Engineer: The target is a DUF58 domain-containing protein from Arcobacteraceae.

Target sequence: MYDKAKEIIIKAKTNIFNSNLGGQLTSLKGEGLDFKEIKEYSYGDNIKNINWKATAKSNSLKVNVFDESRQLNIIVAFLINGSLEFGSVNMKQDIAAEIIALLGFSSIYNHDLLFPIFFSNKSEIFYEPTYDETIIYKLIQDALEIKCIKKEVNYKNFCDYVNNTMKQRSVIFVVGDFYGDVDLSQIAYKNDVYALIVRDRLEEYPLLNGEFELVNAINLKSSEFNITKDVAKKYKELLDLQDEQLEEHFLKHRIKHGKIYTDDDIFLRLSQIIKG

Starting binder: EKLRISFLFNERELNLVELFLNIAKQFMKRFGEEPDDEEAEEFYDMAAIIVVQGKQLRAKKKKKK

Backbone model:
Amino acid sequence: MYDKAKEIIIKAKTNIFNSNLGGQLTSLKGEGLDFKEIKEYSYGDNIKNINWKATAKSNSLKVNVFDESRQLNIIVAFLINGSLEFGSVNMKQDIAAEIIALLGFSSIYNHDLLFPIFFSNKSEIFYEPTYDETIIYKLIQDALEIKCIKKEVNYKNFCDYVNNTMKQRSVIFVVGDFYGDVDLSQIAYKNDVYALIVRDRLEEYPLLNGEFELVNAINLKSSEFNITKDVAKKYKELLDLQDEQLEEHFLKHRIKHGKIYTDDDIFLRLSQIIKG
Amino acid sequence: EKLRISFLFNERELNLVELFLNIAKQFMKRFGEEPDDEEAEEFYDMAAIIVVQGKQLRAKKKKKK
């Protein structure tokens, strides 16, 4: 657990320093500086900011004043349910922790306010909004260690929690499996929401069908299991229908989204989803 | 052609099997369907195989290291 957290931290920091993920979060702020006001020219003001139109009207030298840069409120929400403890080659929970690390470090290195949320049907771990990098080490350890089994996401409670704890417009990254009755409309109407869908290919497309015998290795009792092509096909059709409804919901509410599989290059895939 | 696979399920793995079974049932219910007993058993079997295959693939990865 500790060694895995350290590996995730090093990988995330290396990817951010060697790439432009921080620049991609900066692009969410929009281009250019926010205009603030026009004032009299003072010694040391940047000549490029002279407002020639206002200067001409006033017969005195005027400059535009800009805010340095807009800072964002970045919510990184980890939606916790039992499926996160599944994985084939890599665990879904480990992938979620890596996503959280990438978003956390990128937010802090862009000087944004980071608000982590770990949520099931209730807040699982409380975090204060922060500019402090040291919280990310705790976040990753908590993400890897939290027990997800028997937990379920309540999306209404999650949205209520977000709206009650962060009043200002925010960029919200929601990390989870998004099974069930997903409704993020309550946070999407005023916030920029990204849905990061963590899945394992095996949970979507079982590799085997036919008859199987599973034997309990301790008591040597066996159970016969049968996966027909019909059952596997029906499961895939139902999942596809659920994911179609999910897609419709996200498009209707302008929620950017994408799937991240446990065998993906996490940094590359996250970058693709953010860029759009 | 019967594949014989021996597995010891711990409590965590049994909970994952139940979870995937419940996900499948919720999909059906959401689209106006209800599984009969045979179909529910088949979904349980699928969930068990998914969990078993995941465990096998993780074990293979650890041995390569």

Analyst: Nothing here is measured in a lab; every structure and outcome is a computed prediction.

Engineer: The first step is F20Y/G54A/K65N. Binder Phe20 rests on target Phe86 and Glu203, Gly54 grazes the loop around Phe86, and Lys65 has no lasting contact. What happens to binding?

Analyst: It likely goes up, and this becomes the parent. Tyr20 keeps both partners and adds a hydrogen bond to Glu203, while Ala54 settles against target Phe86 and Ser88. Asn65 stays free. The added hydroxyl and methyl could each help, but they arrive together.

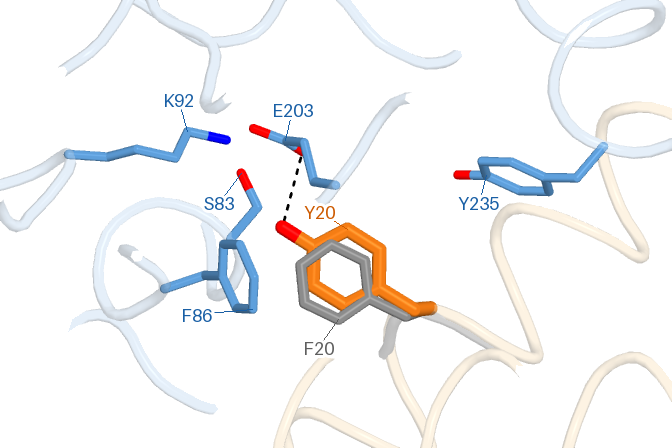
F20Y near target Phe86 and Glu203, with the old side chain gray, the new one orange and target residues blue. Only one of the repeated predictions is pictured each time, with dashes for its possible hydrogen bonds; the text follows the consensus of the predictions, so the two can differ.

Engineer: In the parent's second helix, Ile50 touches target Phe86 and Pro206, while Lys64 has no regular partner. Does I50M/K64L improve recognition?

Analyst: Yes, predicted recognition improves, and both changes carry forward. Met50 also reaches target Leu202 and Glu203, whereas Leu64 stays off the interface. A longer, flexible chain probably fills this site better, though that change is not isolated.

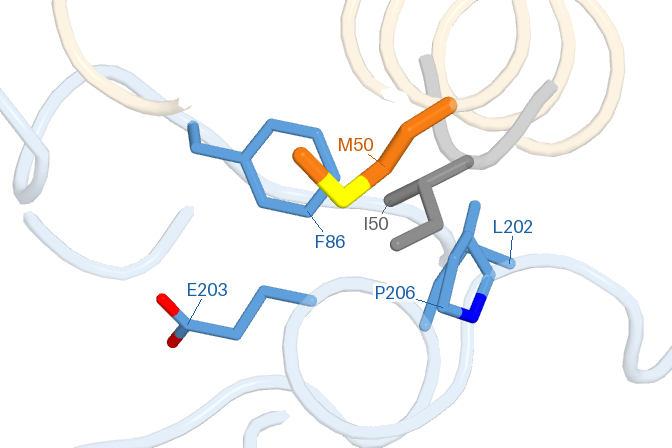
I50M among target Phe86, Leu202, Glu203 and Pro206.

Engineer: Binder Asn15 lies against target Ile149, and Tyr20 bonds to Glu203. What does N15E/Y20F do to the strength of the complex?

Analyst: Nothing notable is predicted, so the parent stays. Glu15 forms a salt bridge with target Lys150, while Phe20 keeps the packing without the hydrogen bond. The two may cancel, or neither may matter much.

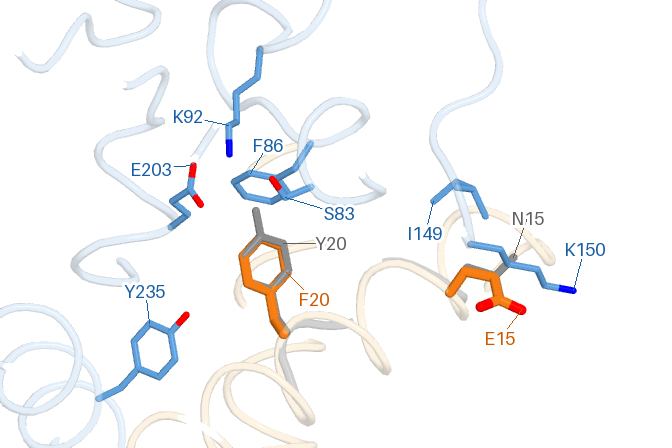
N15E and Y20F with target Ile149, Lys150, Phe86 and Glu203.

Engineer: Next is R12M/E39H/F43V. Binder Arg12 bonds to the backbone of target Glu85 and touches Ile149, Glu39 pairs with Lys234, and Phe43 covers Val231 and Tyr235. Is this variant worse than the parent?

Analyst: Yes, it is predicted to be worse, and is dropped. Met12 only skims its neighbors, His39 gives up the salt bridge, and the smaller Val43 no longer reaches Tyr235. Any of these losses could be responsible.

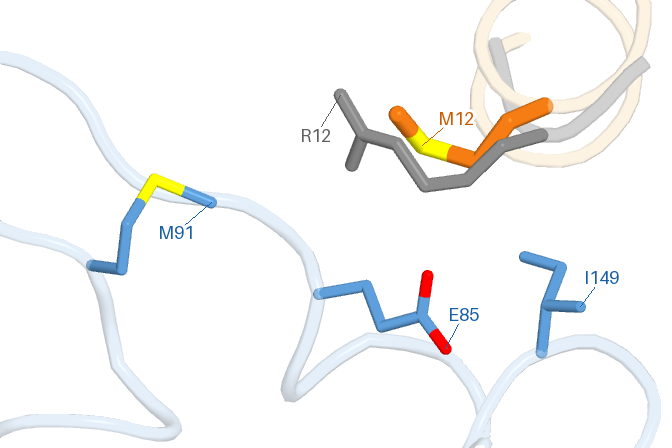
R12M beside target Glu85, Met91 and Ile149.

Engineer: Binder Leu3, in the opening loop, has no stable contact, and Ile23 in the first helix meets target Tyr179 and Tyr235. Should L3E/I23R count as a gain of binding?

Analyst: No, modelled binding is neutral, and the parent stands. Glu3 picks up target Phe212 and a backbone bond to Glu211. Arg23 leaves Tyr235 but keeps Tyr179, bonds to Ser83 and pairs with Glu203. Repulsion from nearby target Lys92 may offset those gains.

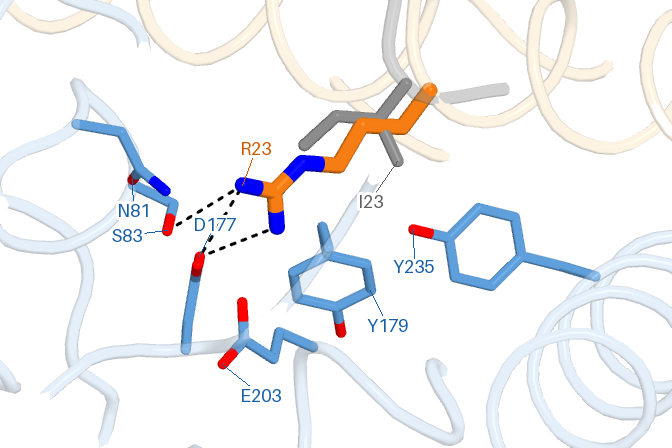
I23R near target Ser83, Tyr179, Glu203 and Tyr235.

Engineer: Binder Leu16 nestles against target Glu85, Phe86 and Ile149. Arg58 bonds to the backbone of Gly87 and touches Ser88 and Met91. What happens to binding with L16I/R58Y?

Analyst: It likely stays put, although the pose shifts, and neither change is kept. Ile16 retains all three partners. Tyr58 swaps the Gly87 bond for a backbone bond to Ser88 and also touches Asn90, which looks like an even trade.

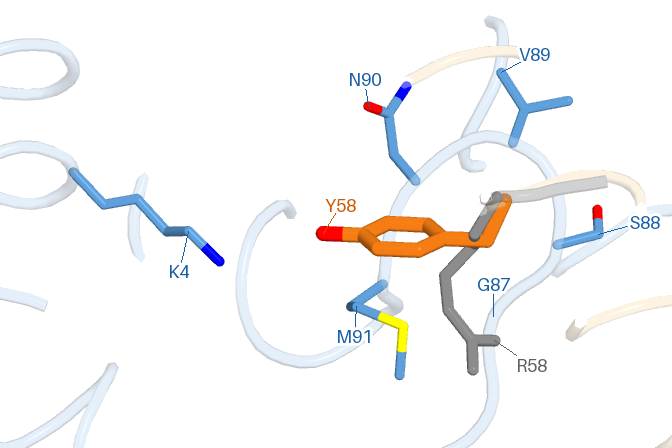
R58Y along the target loop from Gly87 to Met91.

Engineer: Binder Ser replaces Lys2 in K2S/A54L. The lysine has no settled partner, while Ala54 sits against target Phe86 and Ser88. Does recognition improve?

Analyst: No, predicted recognition worsens sharply, so the variant is discarded. Ser2 remains free. Leu54 adds target Gly87, but binder Leu16 loses Phe86, Arg12 loses Ile149 and Arg58 loses Ser88. Leucine is probably too bulky here and disturbs the surrounding fit.

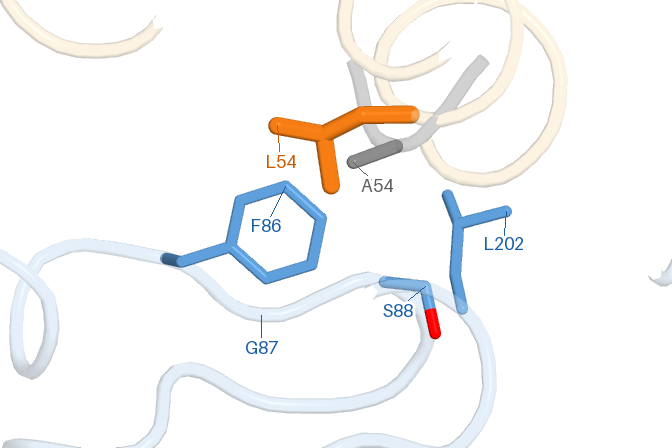
A54L beside target Phe86, Gly87, Ser88 and Leu202.

Engineer: Binder Glu11 just brushes target Lys150, and Phe27 sits among Tyr179, Tyr235, Leu238, Leu239 and Gln242. What does E11H/F27D do to the complex?

Analyst: It is predicted to weaken it greatly, and the parent stays. His11 is still marginal, and Asp27 keeps only Leu238 and Gln242. The likely cause is a short, charged side chain in a mostly hydrophobic pocket, where it sheds water with little in return.

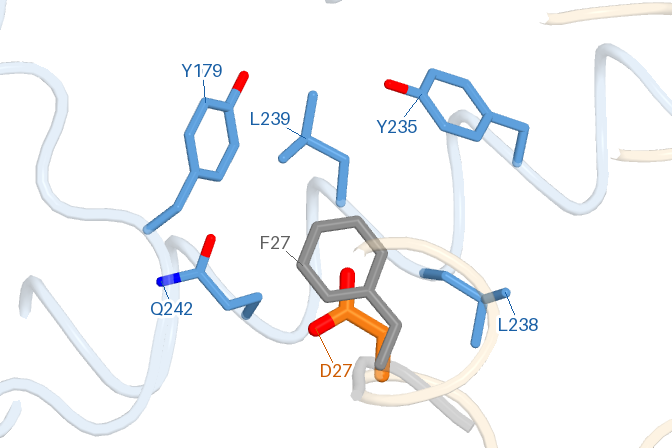
F27D among target Tyr179, Tyr235, Leu238, Leu239 and Gln242.

Engineer: Binder Met28 grazes target Lys234 and Leu238. Arg30 pairs with Asp181 and bonds to the backbone of Gly180. Is M28Y/R30Q worse than the parent?

Analyst: No, it is predicted to be equivalent, and is not adopted. Tyr28 bonds to Lys234 and leans on Leu238, while Gln30 exchanges both polar links for contact with target Gln242. The salt bridge may be dispensable, or the tyrosine may compensate.

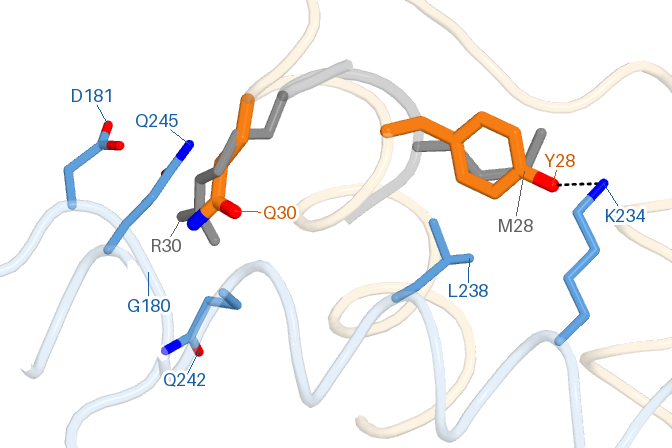
M28Y and R30Q with target Gly180, Asp181, Lys234, Leu238 and Gln242.

Engineer: Now L16R/I23E/F43S. Binder Leu16 contacts target Glu85, Phe86 and Ile149, Ile23 contacts Tyr179 and Tyr235, and Phe43 contacts Val231 and Tyr235. Is this a gain-of-binding variant?

Analyst: No, it is expected to lose a great deal of binding, and is rejected. No reliable pose emerges, so there are no new contacts to read. Making three hydrophobic contact residues charged or polar at once presumably undermines the binding face.

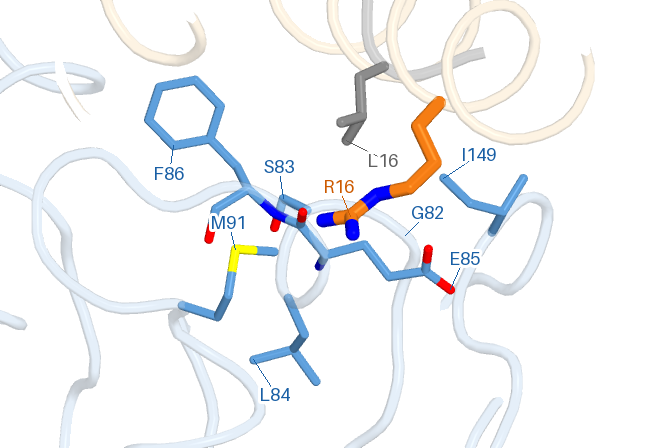
L16R, with the variant laid onto the parent's pose, near target Glu85, Phe86 and Ile149.

Engineer: Binder Tyr20 still packs against target Phe86 and bonds to Glu203, Ala54 meets Phe86 and Ser88, and Gln56 skims Phe212. What happens to binding with Y20F/A54G/Q56L?

Analyst: It likely goes down, so the parent holds. Phe20 lacks the hydrogen bond, Gly54 hardly reaches the target, and Leu56 finds no partner. Y20F was tolerated alongside N15E, which casts some suspicion on glycine: it loses packing and favors a helix less than alanine does.

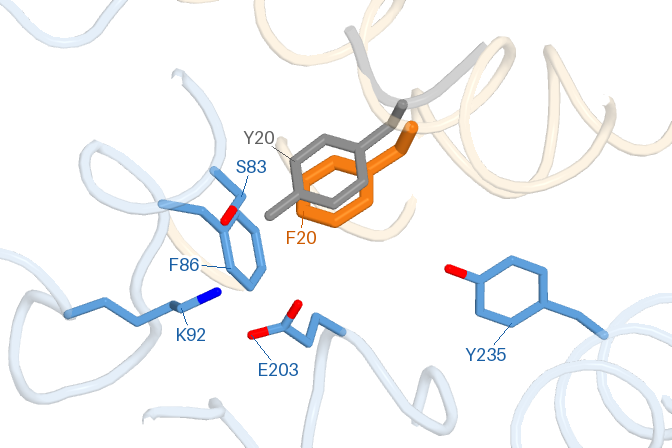
Y20F near target Ser83, Phe86, Lys92, Glu203 and Tyr235.

Engineer: Binder Phe27 fills the pocket between target Tyr179, Tyr235 and Leu239, Glu42 touches Val231, and Leu57 touches Ser88. Does F27L/E42Y/L57V improve recognition?

Analyst: Yes, recognition is predicted to improve, making this the new parent. Leu27 gives up Tyr179 but holds target Tyr235, Leu238, Leu239 and Gln242. Tyr42 spreads across Glu224, Ile227 and Val231, and Val57 adds Val89. Broader packing may explain the gain, with no single change isolated, and the pocket apparently needs no aromatic ring.

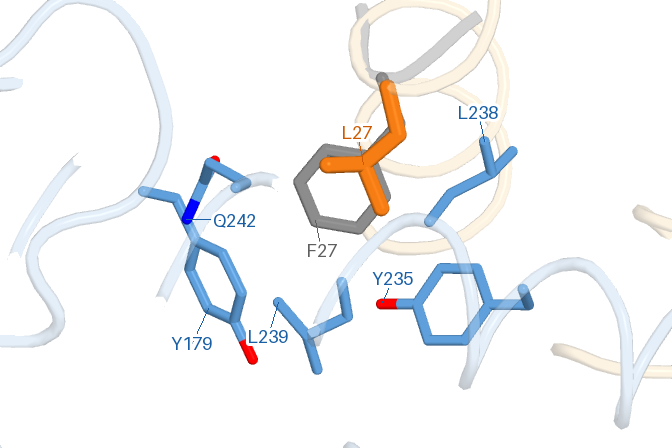
F27L among target Tyr179, Tyr235, Leu238, Leu239 and Gln242.

Engineer: Binder Leu27 now occupies that pocket, while Leu16 and Ala54 both touch target Phe86. What does L16I/L27H/A54T do to the complex?

Analyst: It weakens it severely in the prediction, leaving no trustworthy pose, and the parent remains. L16I was tolerated earlier, so I suspect the other two. Histidine brings polarity into a greasy pocket, and branched threonine may crowd the target loop.

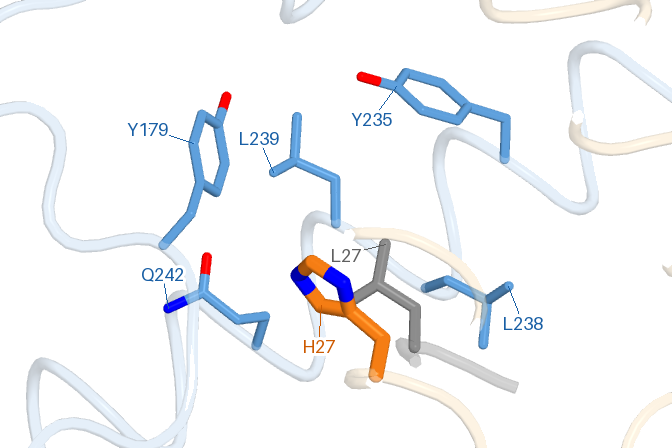
L27H among target Tyr179, Tyr235, Leu238, Leu239 and Gln242.

Engineer: Binder Ile23 spans target Tyr179 and Tyr235, and Glu39 pairs with Lys234. Is I23M/E39A worse than the parent?

Analyst: Yes, it is predicted to be far worse, and is set aside. Met23 keeps only Tyr179, and Ala39 loses touch with the target. Arg23 also left Tyr235 without a net cost, which points toward the missing salt bridge, although arginine made polar contacts that methionine cannot.

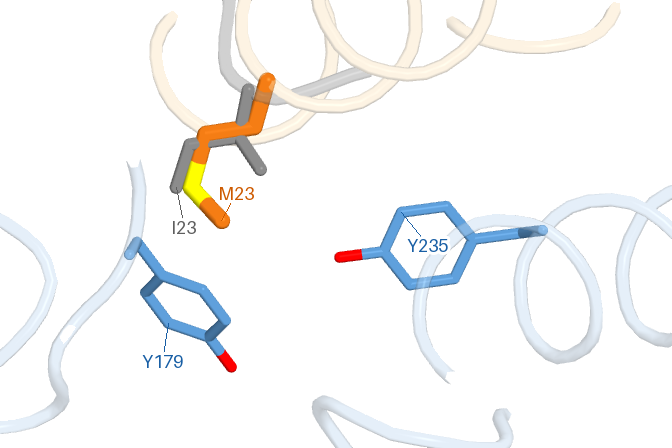
I23M beside target Tyr179 and Tyr235.

Engineer: Binder Asn15 touches target Ile149, Met28 rests on Leu238, and Gln56 grazes Leu214 and Ala217. Should N15M/M28Y/Q56L count as a gain of binding?

Analyst: No, it shows a large predicted loss and is not kept. Met15 adds target Lys150, Tyr28 adds Lys234, and Leu56 has no partner. Elsewhere, binder Arg30 loses Asp181 and Gln242, and Phe31 loses Leu238. These contacts do not readily explain so large a drop, though Q56L appears in both this and an earlier losing variant.

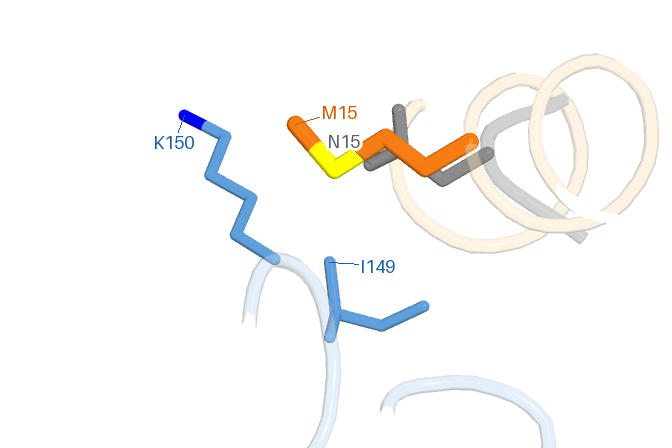
N15M beside target Ile149 and Lys150.

Engineer: Which design comes out best overall?

Analyst: The one carrying F20Y/G54A/K65N, I50M/K64L and F27L/E42Y/L57V. It is predicted to bind far better than the start, with a confidently modelled interface.

Its sequence: EKLRISFLFNERELNLVELYLNIAKQLMKRFGEEPDDEEAEYFYDMAAIMVVQAKQVRAKKKKLN

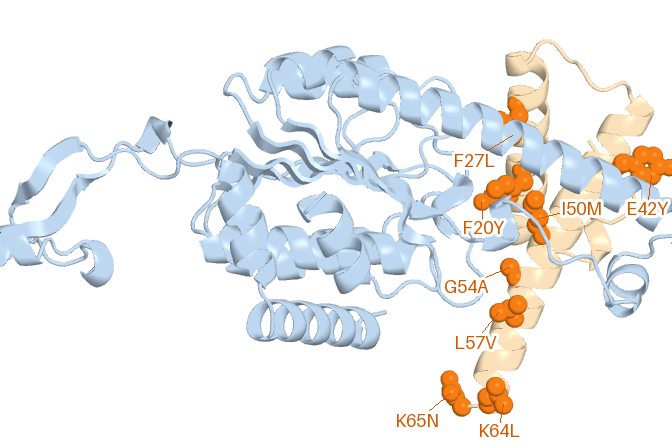
The whole final complex, with the target pale blue, the binder pale orange and side chains that differ from the start as orange spheres.

Engineer: What does this target want from a binder?

Analyst: The predictions favor two helices presenting a largely hydrophobic face. Around target Phe86, that means leucine or isoleucine at binder position 16, an aromatic at 20, methionine at 50 and alanine at 54. Along the target helix bearing Val231, Tyr235 and Leu238, they favor leucine or phenylalanine at binder position 27, supported by Ile23, Phe31, Tyr42, Phe43 and Met46.

Among polar contacts, binder Glu39 to target Lys234 looks most worth keeping, since both variants lacking that glutamate fare worse. Binder positions 23, 30 and 58 each accept a different side chain in variants that supply replacement contacts.

The predictions argue against polar or charged residues at 27, anything larger or smaller than alanine at 54, stripping several hydrophobic contacts together, and possibly leucine at 56. Every step combines changes, so each of these preferences is an inference.